Target, a PaaI family thioesterase from Bacillaceae: MGMDNKIIKKMNGLLTHASDEDKGVIYQILEGIHDKNEGLYTTYITSFMKTSMEIRNDVLIMSIPISPFLHNSVDIVHGGFTATLADTAMGTLVNRKISHEVVAVTSEMKLNYIAPGVGNELRCEAKILHLGSKTSVTEAKIYNDKGTLIVAASGSFYLIPRTKKKD

Starting design, a 74-residue minibinder: GREIIYREEREGYIFLGRYDFDTRTLIVVVTANPDPDGEEEPERRRAKRTVDLPDDFDIVAEAIRAVAEELVAQ

Here is the predicted structure of the unmutated complex.
Amino acid sequence: MGMDNKIIKKMNGLLTHASDEDKGVIYQILEGIHDKNEGLYTTYITSFMKTSMEIRNDVLIMSIPISPFLHNSVDIVHGGFTATLADTAMGTLVNRKISHEVVAVTSEMKLNYIAPGVGNELRCEAKILHLGSKTSVTEAKIYNDKGTLIVAASGSFYLIPRTKKKD
Amino acid sequence: GREIIYREEREGYIFLGRYDFDTRTLIVVVTANPDPDGEEEPERRRAKRTVDLPDDFDIVAEAIRAVAEELVAQ
């Protein structure tokens, strides 16, 4: 109960002077926690980023809306968030294509930041370039909703045995 | 695990669905789009089901959409 009271007090203090932008970010986080608790997402990061996906002809398309939550100090999507989007999209695609007995873990990723992340939505298109027994190589391209190329990425993954969880 | 997460915005609502191929669990939440001038919390409706779906994006997305439409009709 002590943490509950701290949270309530902090929220009341924040809302006293909160801008509309501040309130929007607060609400996005609360929605993300709610969605995760209901099982729509399994991690806080994907829930807060509001990831969704579509799969066409072995291309995985992962999308996130752009919002102040993602911004750097000049209102451009932070390069760490575009990196997270690319990694998540490529990793999700590889894990989808491999045996249930293995899991893909990121070994390396390289990003070229081509244009500022502005617009309403980022759309990451991921492809597998190579899928072997122990490794995979991928690429991803991130576009905004106007079709501007924001990021070009490549990734490599190790395929390791899946560790069974007791539960 | 292996999953599909699908989001679609329609007139009057947003739906978000997740299907987990390992547990065969489909979860769908429909949220009413808030009035931009409104101050009330948007209504949310949720369904959770165990169902066998093939590893086919279009079939899973349609299953999510069908459940979302049922939730809207409540």

The target site combined a helical face (Tyr27, Glu31, His34, Asp35, Glu38), a loop (Gly39 to Thr42) and a strand (Ser52 to Ile55), with Lys50 and Arg96 nearby. The binder laid its sheet over that loop, paired its first strand with the target's Met53, and reached the helical face with a loop of its own. All structures and outcomes here were computed, and no statement about binding was tested by experiment. Every swap was made in the binder, on the best sequence so far, called the working design.

## Candidate 1

Swapping glutamate 41 to aspartate, proline 42 to valine and aspartate 55 to glycine gave a large predicted loss. The shorter Asp41 gave up the hydrogen bond and packing that glutamate had made with the target's Tyr27, which position 42 only grazed either way. Gly55 traded a salt bridge with the target's Arg96 for a backbone hydrogen bond. Either lost side-chain interaction could have mattered.

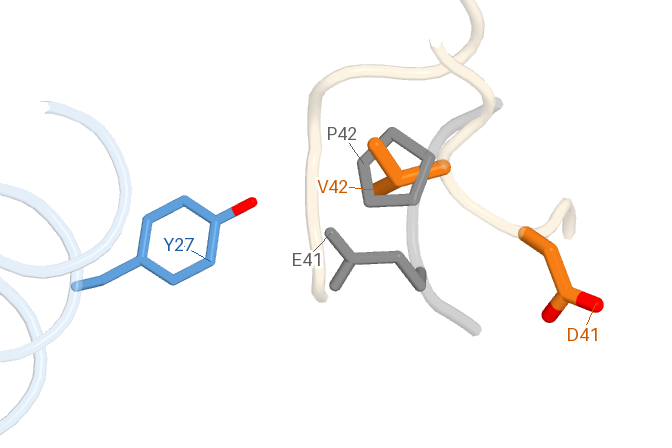
Glutamate 41 to aspartate and proline 42 to valine near the target's Tyr27, with the old binder laid onto the new pose, old side chains gray, new ones orange and target residues blue. Throughout, dashed lines are the polar contacts of just the one model drawn; only those that persist from model to model count as bonds in the text.

## Candidate 2

With isoleucine 5 to leucine, isoleucine 27 to aspartate and phenylalanine 57 to leucine, the binder was far less likely to bind, by the model. No reliable pose emerged. Ile5 had rested on the target's Tyr41, Ile27 on its Gly39 and Leu40, and Phe57 on its strand. Putting a charge against Leu40 was plausibly costly, though that swap was not tested alone.

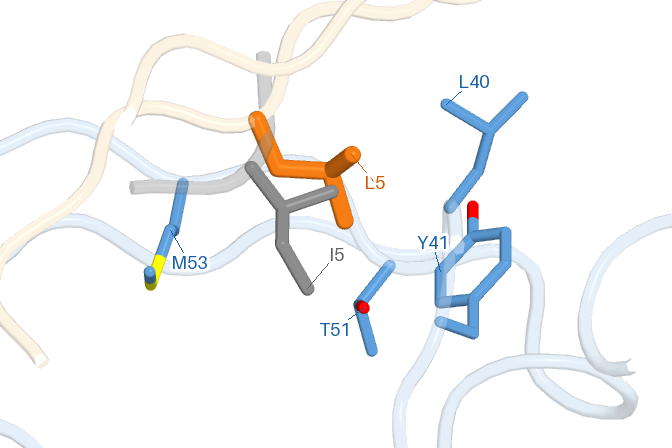
Isoleucine 5 to leucine, with the target's Leu40, Tyr41 and Met53.

## Candidate 3

Tyrosine 6 to serine and arginine 18 to tyrosine brought a steep predicted loss, and the binder could not be placed with confidence. Tyr6 had only brushed the target, whereas Arg18 had hydrogen-bonded to the target's Gly39 backbone and lain against Leu40. A rigid ring probably could not reproduce arginine's flexible reach.

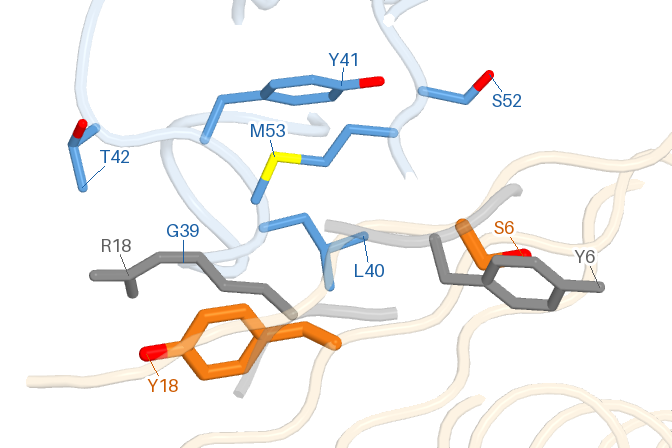
Arginine 18 to tyrosine and tyrosine 6 to serine, with the target's Gly39, Leu40 and Met53.

## Candidate 4

Leucine 16 to valine and phenylalanine 57 to tryptophan produced a predicted gain. Trp57, in the binder's helix, still covered the target's Met53, Glu54 and Ile55, reached Arg56, and added a hydrogen bond to the Met53 backbone, something an indole NH can offer and a phenyl ring cannot. Val16 kept the target's Leu40 but released its Tyr41, while the binder's Arg7 gained a hydrogen bond to Tyr41 and packed on the target's Lys50 despite their like charges. The credit could not be divided, and both swaps entered the working design.

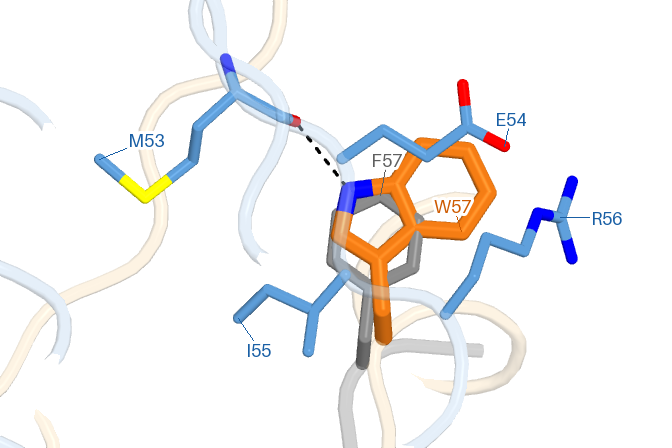
Phenylalanine 57 to tryptophan, with the target's Met53, Glu54, Ile55 and Arg56.

## Candidate 5

A large predicted loss followed arginine 2 to valine, glutamate 41 to arginine and arginine 44 to leucine. The complex had no dependable pose. Arg2 had leaned on the target's Arg96 and Glu41 had bonded to its Tyr27. Arg44 had packed on the target's His34 and formed salt bridges with Asp35 and Glu38, an acidic patch to which leucine could offer no charge.

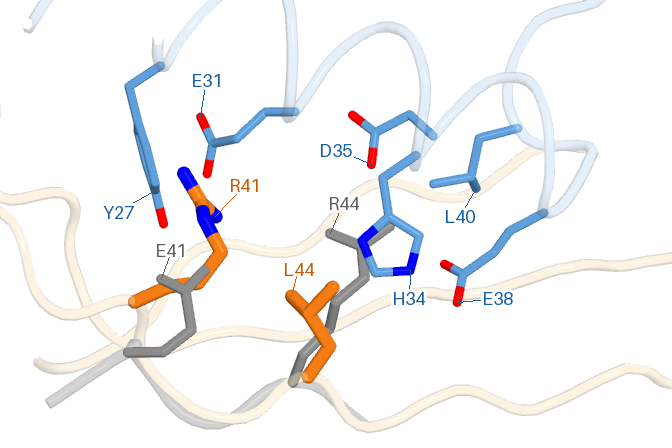
Arginine 44 to leucine and glutamate 41 to arginine, laid onto the earlier pose beside the target's Tyr27, His34, Asp35 and Glu38.

## Candidate 6

Valine 16 to leucine, glycine 17 to alanine and arginine 46 to glutamine made binding less likely, by the model. Leu16 spread onto the target's Asp35 and Tyr41, while the binder's Arg7 lost its hold on Tyr41, Lys50 and Ser52, suggesting competition for space. Gln46 still hydrogen-bonded to the target's Glu38 but lacked arginine's packing there. Position 17 remained marginal.

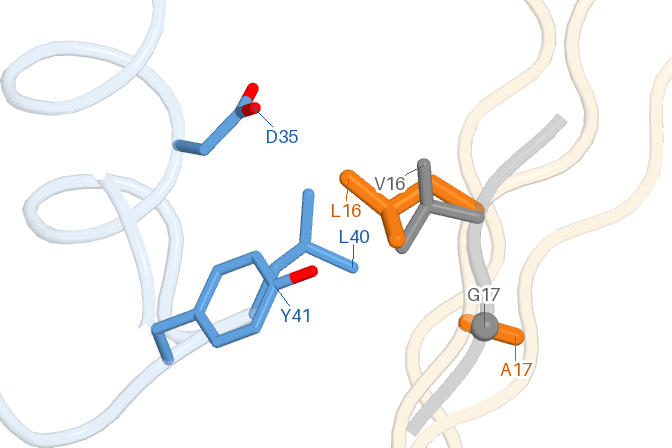
Valine 16 to leucine and glycine 17 to alanine, with the target's Asp35, Leu40 and Tyr41.

## Candidate 7

Tyrosine 6 to leucine, arginine 7 to glutamine and arginine 44 to serine amounted to a heavy predicted loss, with no trustworthy pose. Tyr6 had been peripheral, but Arg7 had engaged the target's Tyr41, Lys50 and Ser52, and Arg44 its acidic helix. Shortening and neutralizing both arginines probably weakened separate parts of the interface at once.

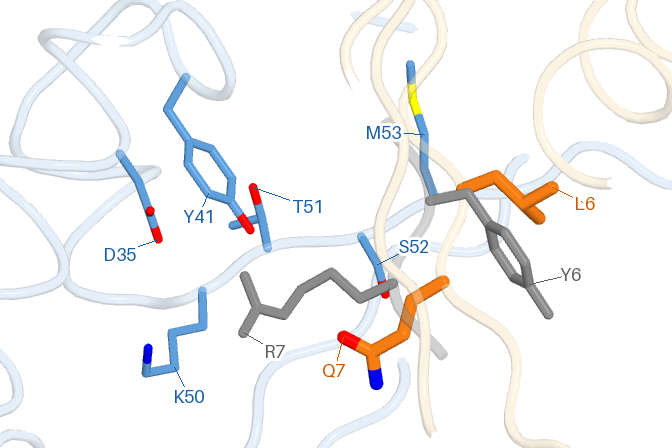
Arginine 7 to glutamine and tyrosine 6 to leucine, with the target's Tyr41, Lys50 and Ser52.

## Candidate 8

After glutamate 9 to proline, alanine 32 to proline and proline 34 to valine, the binder was more likely to bind, by the model. None of the old residues had touched the target steadily. Val34, in a loop, now set its nonpolar side chain against the target's Tyr27. The new prolines made no lasting contact, so any contribution was presumably indirect, perhaps through backbone stiffening. All three swaps were carried forward.

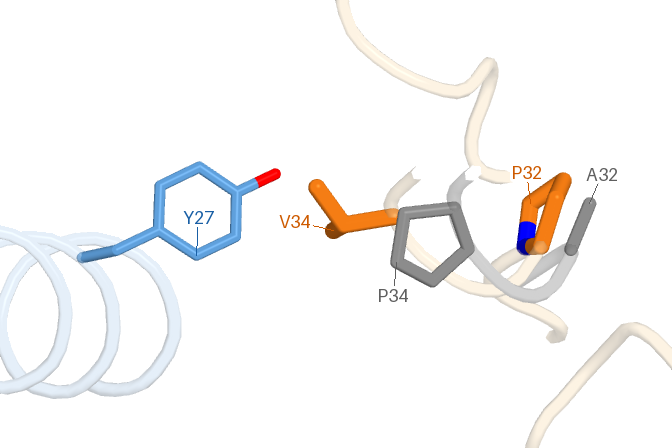
Proline 34 to valine and alanine 32 to proline, with the target's Tyr27.

## Candidate 9

Arginine 2 to valine and tyrosine 6 to phenylalanine led to a large predicted loss. Val2 still packed on the target's Arg96, and Phe6 shed only glancing contacts, so the local changes explained little. Elsewhere, the binder's Arg7 lost its backbone hydrogen bond to the target's Ser52 and Val34 left the target's Tyr27, hinting at a shifted fit.

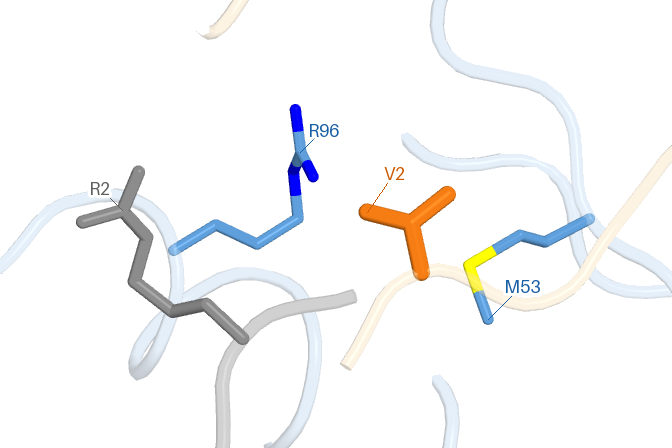
Arginine 2 to valine near the target's Met53 and Arg96, with the old binder laid onto the new pose.

## Candidate 10

The model judged binding much less likely with valine 29 to serine and aspartate 55 to glutamine, and settled on no convincing pose. Val29 had helped cover the target's Leu40, a nonpolar surface that a small hydroxyl side chain would probably suit poorly. Neutral glutamine could not preserve Asp55's salt bridge to the target's Arg96.

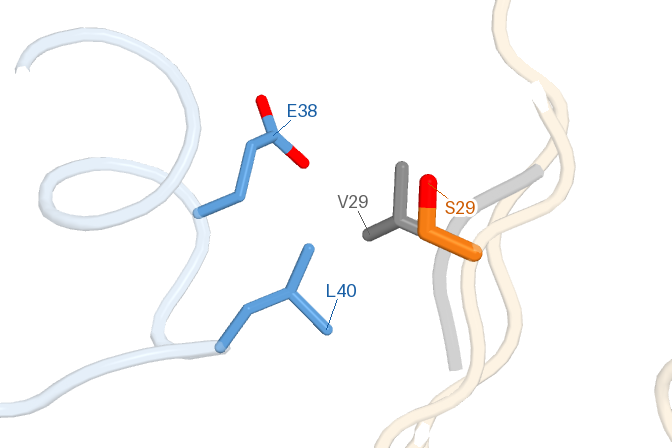
Valine 29 to serine, with the target's Glu38 and Leu40.

## Candidate 11

Glutamate 3 to aspartate, phenylalanine 15 to tyrosine and aspartate 55 to glutamate, all conservative, gave a large predicted loss. Glu55 kept the charge yet lost the salt bridge to the target's Arg96, suggesting that length mattered too. Asp3 gained a backbone hydrogen bond to Arg96, and position 15 stayed out of contact. The binder's Arg2, Arg7 and Val34 also lost interactions.

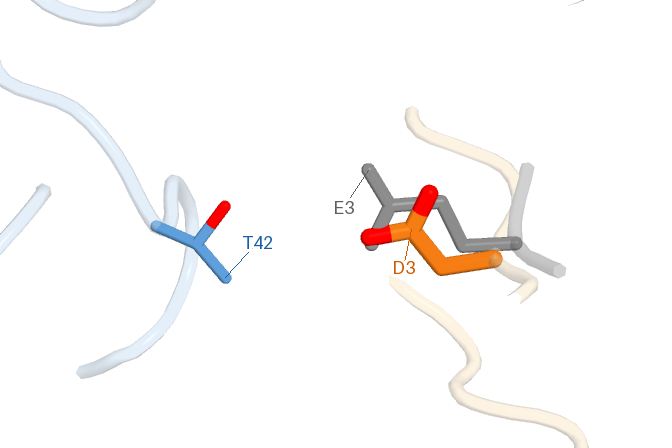
Glutamate 3 to aspartate, with the target's Thr42.

## Candidate 12

Glutamate 41 to isoleucine and arginine 44 to lysine left the binder far less likely to bind, by the model. Ile41 lost touch with the target's Tyr27. Lys44 formed salt bridges with the target's Glu31 and Asp35 but abandoned Glu38 and His34, perhaps for want of arginine's broad, flat guanidinium group. The binder's Arg2 and Arg7 lost contacts as well.

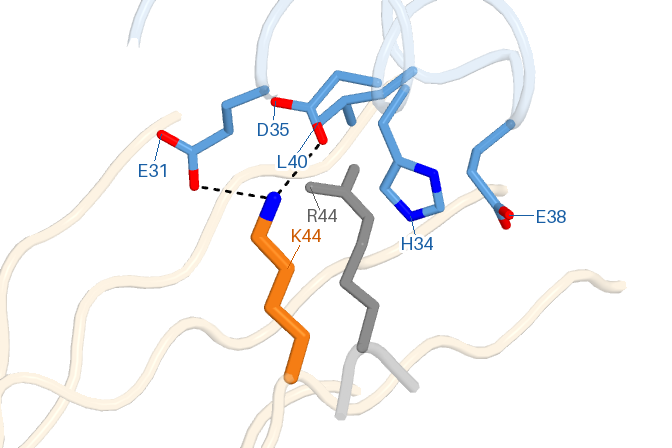
Arginine 44 to lysine, with the target's Glu31, His34, Asp35 and Glu38.

## Candidate 13

For arginine 18 to valine and valine 34 to threonine, the predicted loss was large, and the pose was uncertain. Valine's side chain could not replace Arg18's hydrogen bond to the target's Gly39 backbone. Threonine kept the shape of Val34 but made the surface that had met the target's Tyr27 more polar.

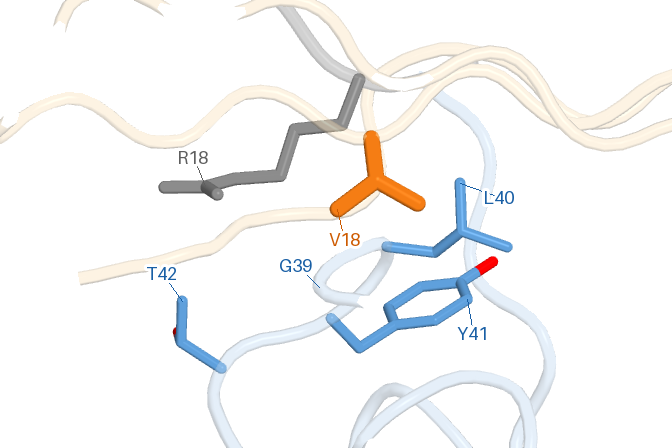
Arginine 18 to valine, laid onto the earlier pose beside the target's Gly39 and Leu40.

## Candidate 14

Arginine 7 to alanine, arginine 18 to lysine and proline 42 to glutamine caused a severe predicted loss, without a credible pose. Alanine removed a side chain that by then bridged to the target's Asp35 as well as bonding to its Tyr41. Lysine retained Arg18's charge but perhaps not its hydrogen-bonding geometry at the target's Gly39. Pro42 had scarcely met the target.

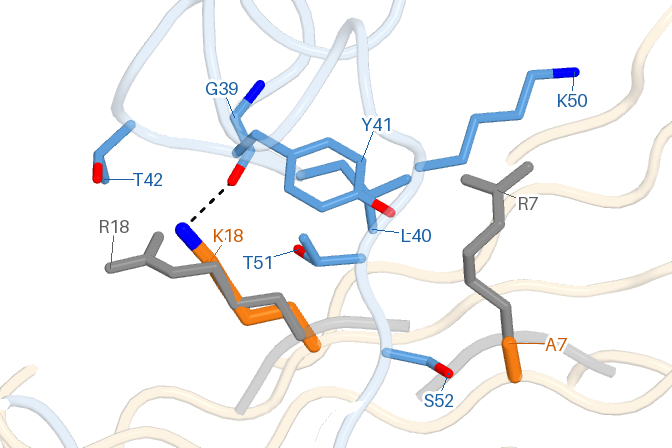
Arginine 7 to alanine and arginine 18 to lysine, with the target's Gly39, Leu40, Tyr41 and Lys50.

## Candidate 15

Isoleucine 4 to valine, valine 16 to arginine and proline 54 to glutamate yielded a predicted loss. Val4 gave up packing on the target's Ile55, and position 54 stayed clear of the target. Arg16 gained a salt bridge to the target's Asp35, and the binder's Asp22 reached the target's His100. However, the binder's Arg7 lost Tyr41 and Lys50, as it had with Leu16, again suggesting that a long residue at 16 crowded it.

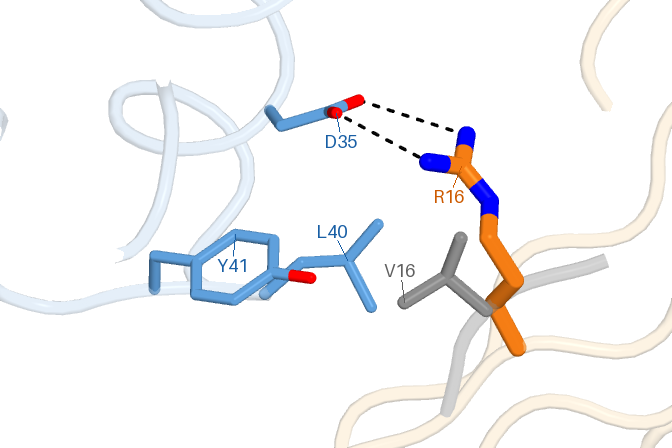
Valine 16 to arginine, with the target's Asp35, Leu40 and Tyr41.

## Candidate 16

Binding became much less likely, by the model, with tyrosine 6 to leucine, glutamate 41 to tyrosine and arginine 44 to glutamine. The new Tyr41 packed on the target's Tyr27 without glutamate's hydrogen bond, Gln44 merely skimmed the acidic helix, and Leu6 stayed peripheral. A new salt bridge from the binder's Asp58 to the target's Arg56 evidently did not compensate, and the binder's Arg7, Val34 and Trp57 also lost contacts.

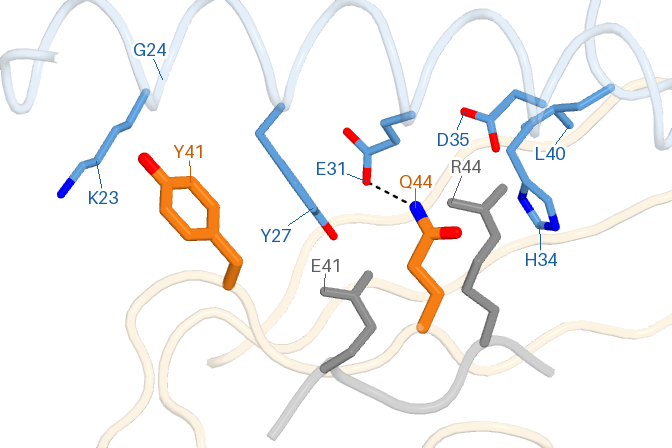
Arginine 44 to glutamine and glutamate 41 to tyrosine, with the target's Tyr27, Glu31, His34 and Asp35.

## Candidate 17

Isoleucine 5 to tyrosine and arginine 18 to alanine resulted in a large predicted loss and no firm placement. Tyrosine may have fitted poorly where Ile5 had packed on the target's Tyr41 and paired with its Met53 backbone. Alanine was too short to replace Arg18 at the target's Gly39 and Leu40.

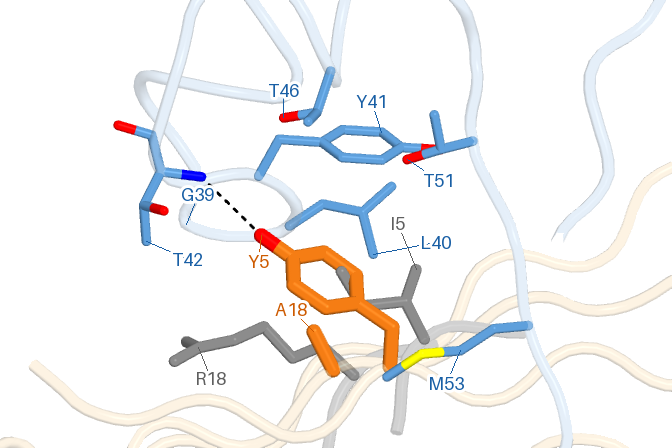
Isoleucine 5 to tyrosine and arginine 18 to alanine, with the target's Gly39, Leu40, Tyr41 and Met53.

## Candidate 18

With isoleucine 5 to valine, isoleucine 27 to leucine and arginine 44 to isoleucine, the predicted loss was large. Val5 and Leu27 preserved their predecessors' contacts. Ile44 kept the packing on the target's His34 but forfeited the salt bridges, making it the likeliest cause. The binder's Val34 and Glu41 lost packing on the target's Tyr27, and Arg46 lost its bond to the Glu38 backbone, despite new binder contacts with the target's Arg56.

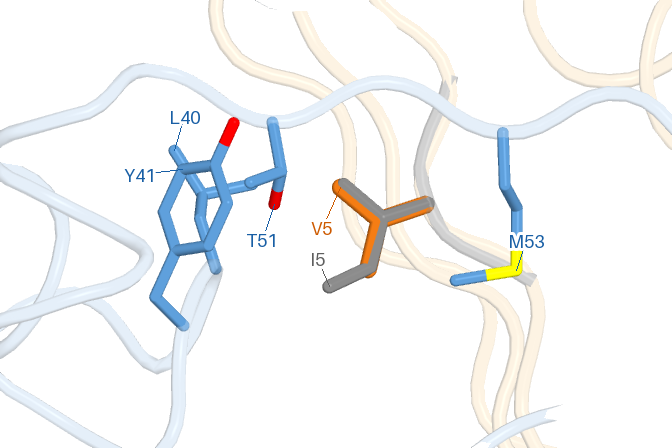
Isoleucine 5 to valine, with the target's Leu40, Tyr41 and Met53.

## What the predictions favored

The best design was candidate 8, which carried Pro9, Val16, Pro32, Val34 and Trp57. It had a confidently modelled interface and represented a large predicted gain over the start.

Final design: GREIIYREPREGYIFVGRYDFDTRTLIVVVTPNVDPDGEEEPERRRAKRTVDLPDDWDIVAEAIRAVAEELVAQ

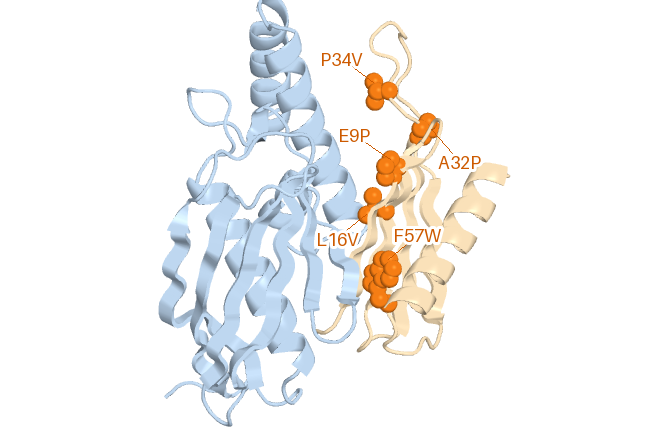
The whole final complex, with the target pale blue, the binder pale orange and side chains that differ from the start as orange spheres.

Because swaps always came in groups, the preference at any single position remained an inference. The predictions favored nonpolar cover for the target's Leu40 and Tyr41 from the binder's Ile5, Val16, Ile27 and Val29, with position 16 compact enough to leave room for Arg7. Along the target's strand, they favored backbone hydrogen bonds from positions 5 and 7, packing from Ile4, and a large aromatic hydrogen-bond donor, Trp57.

Around this core, they favored binder arginines: at 7 for the target's Asp35 and Tyr41, at 18 for its Gly39 backbone, at 44 for its His34, Asp35 and Glu38, and at 46 for its Glu38. The target's Tyr27 was best served by nonpolar Val34 and hydrogen-bonding Glu41, and its Arg96 by Arg2 and the short acid Asp55. The changes to avoid, by the model, were polar residues at 27 or 29, long side chains at 16, and replacement of these charged residues, even by ones of the same charge.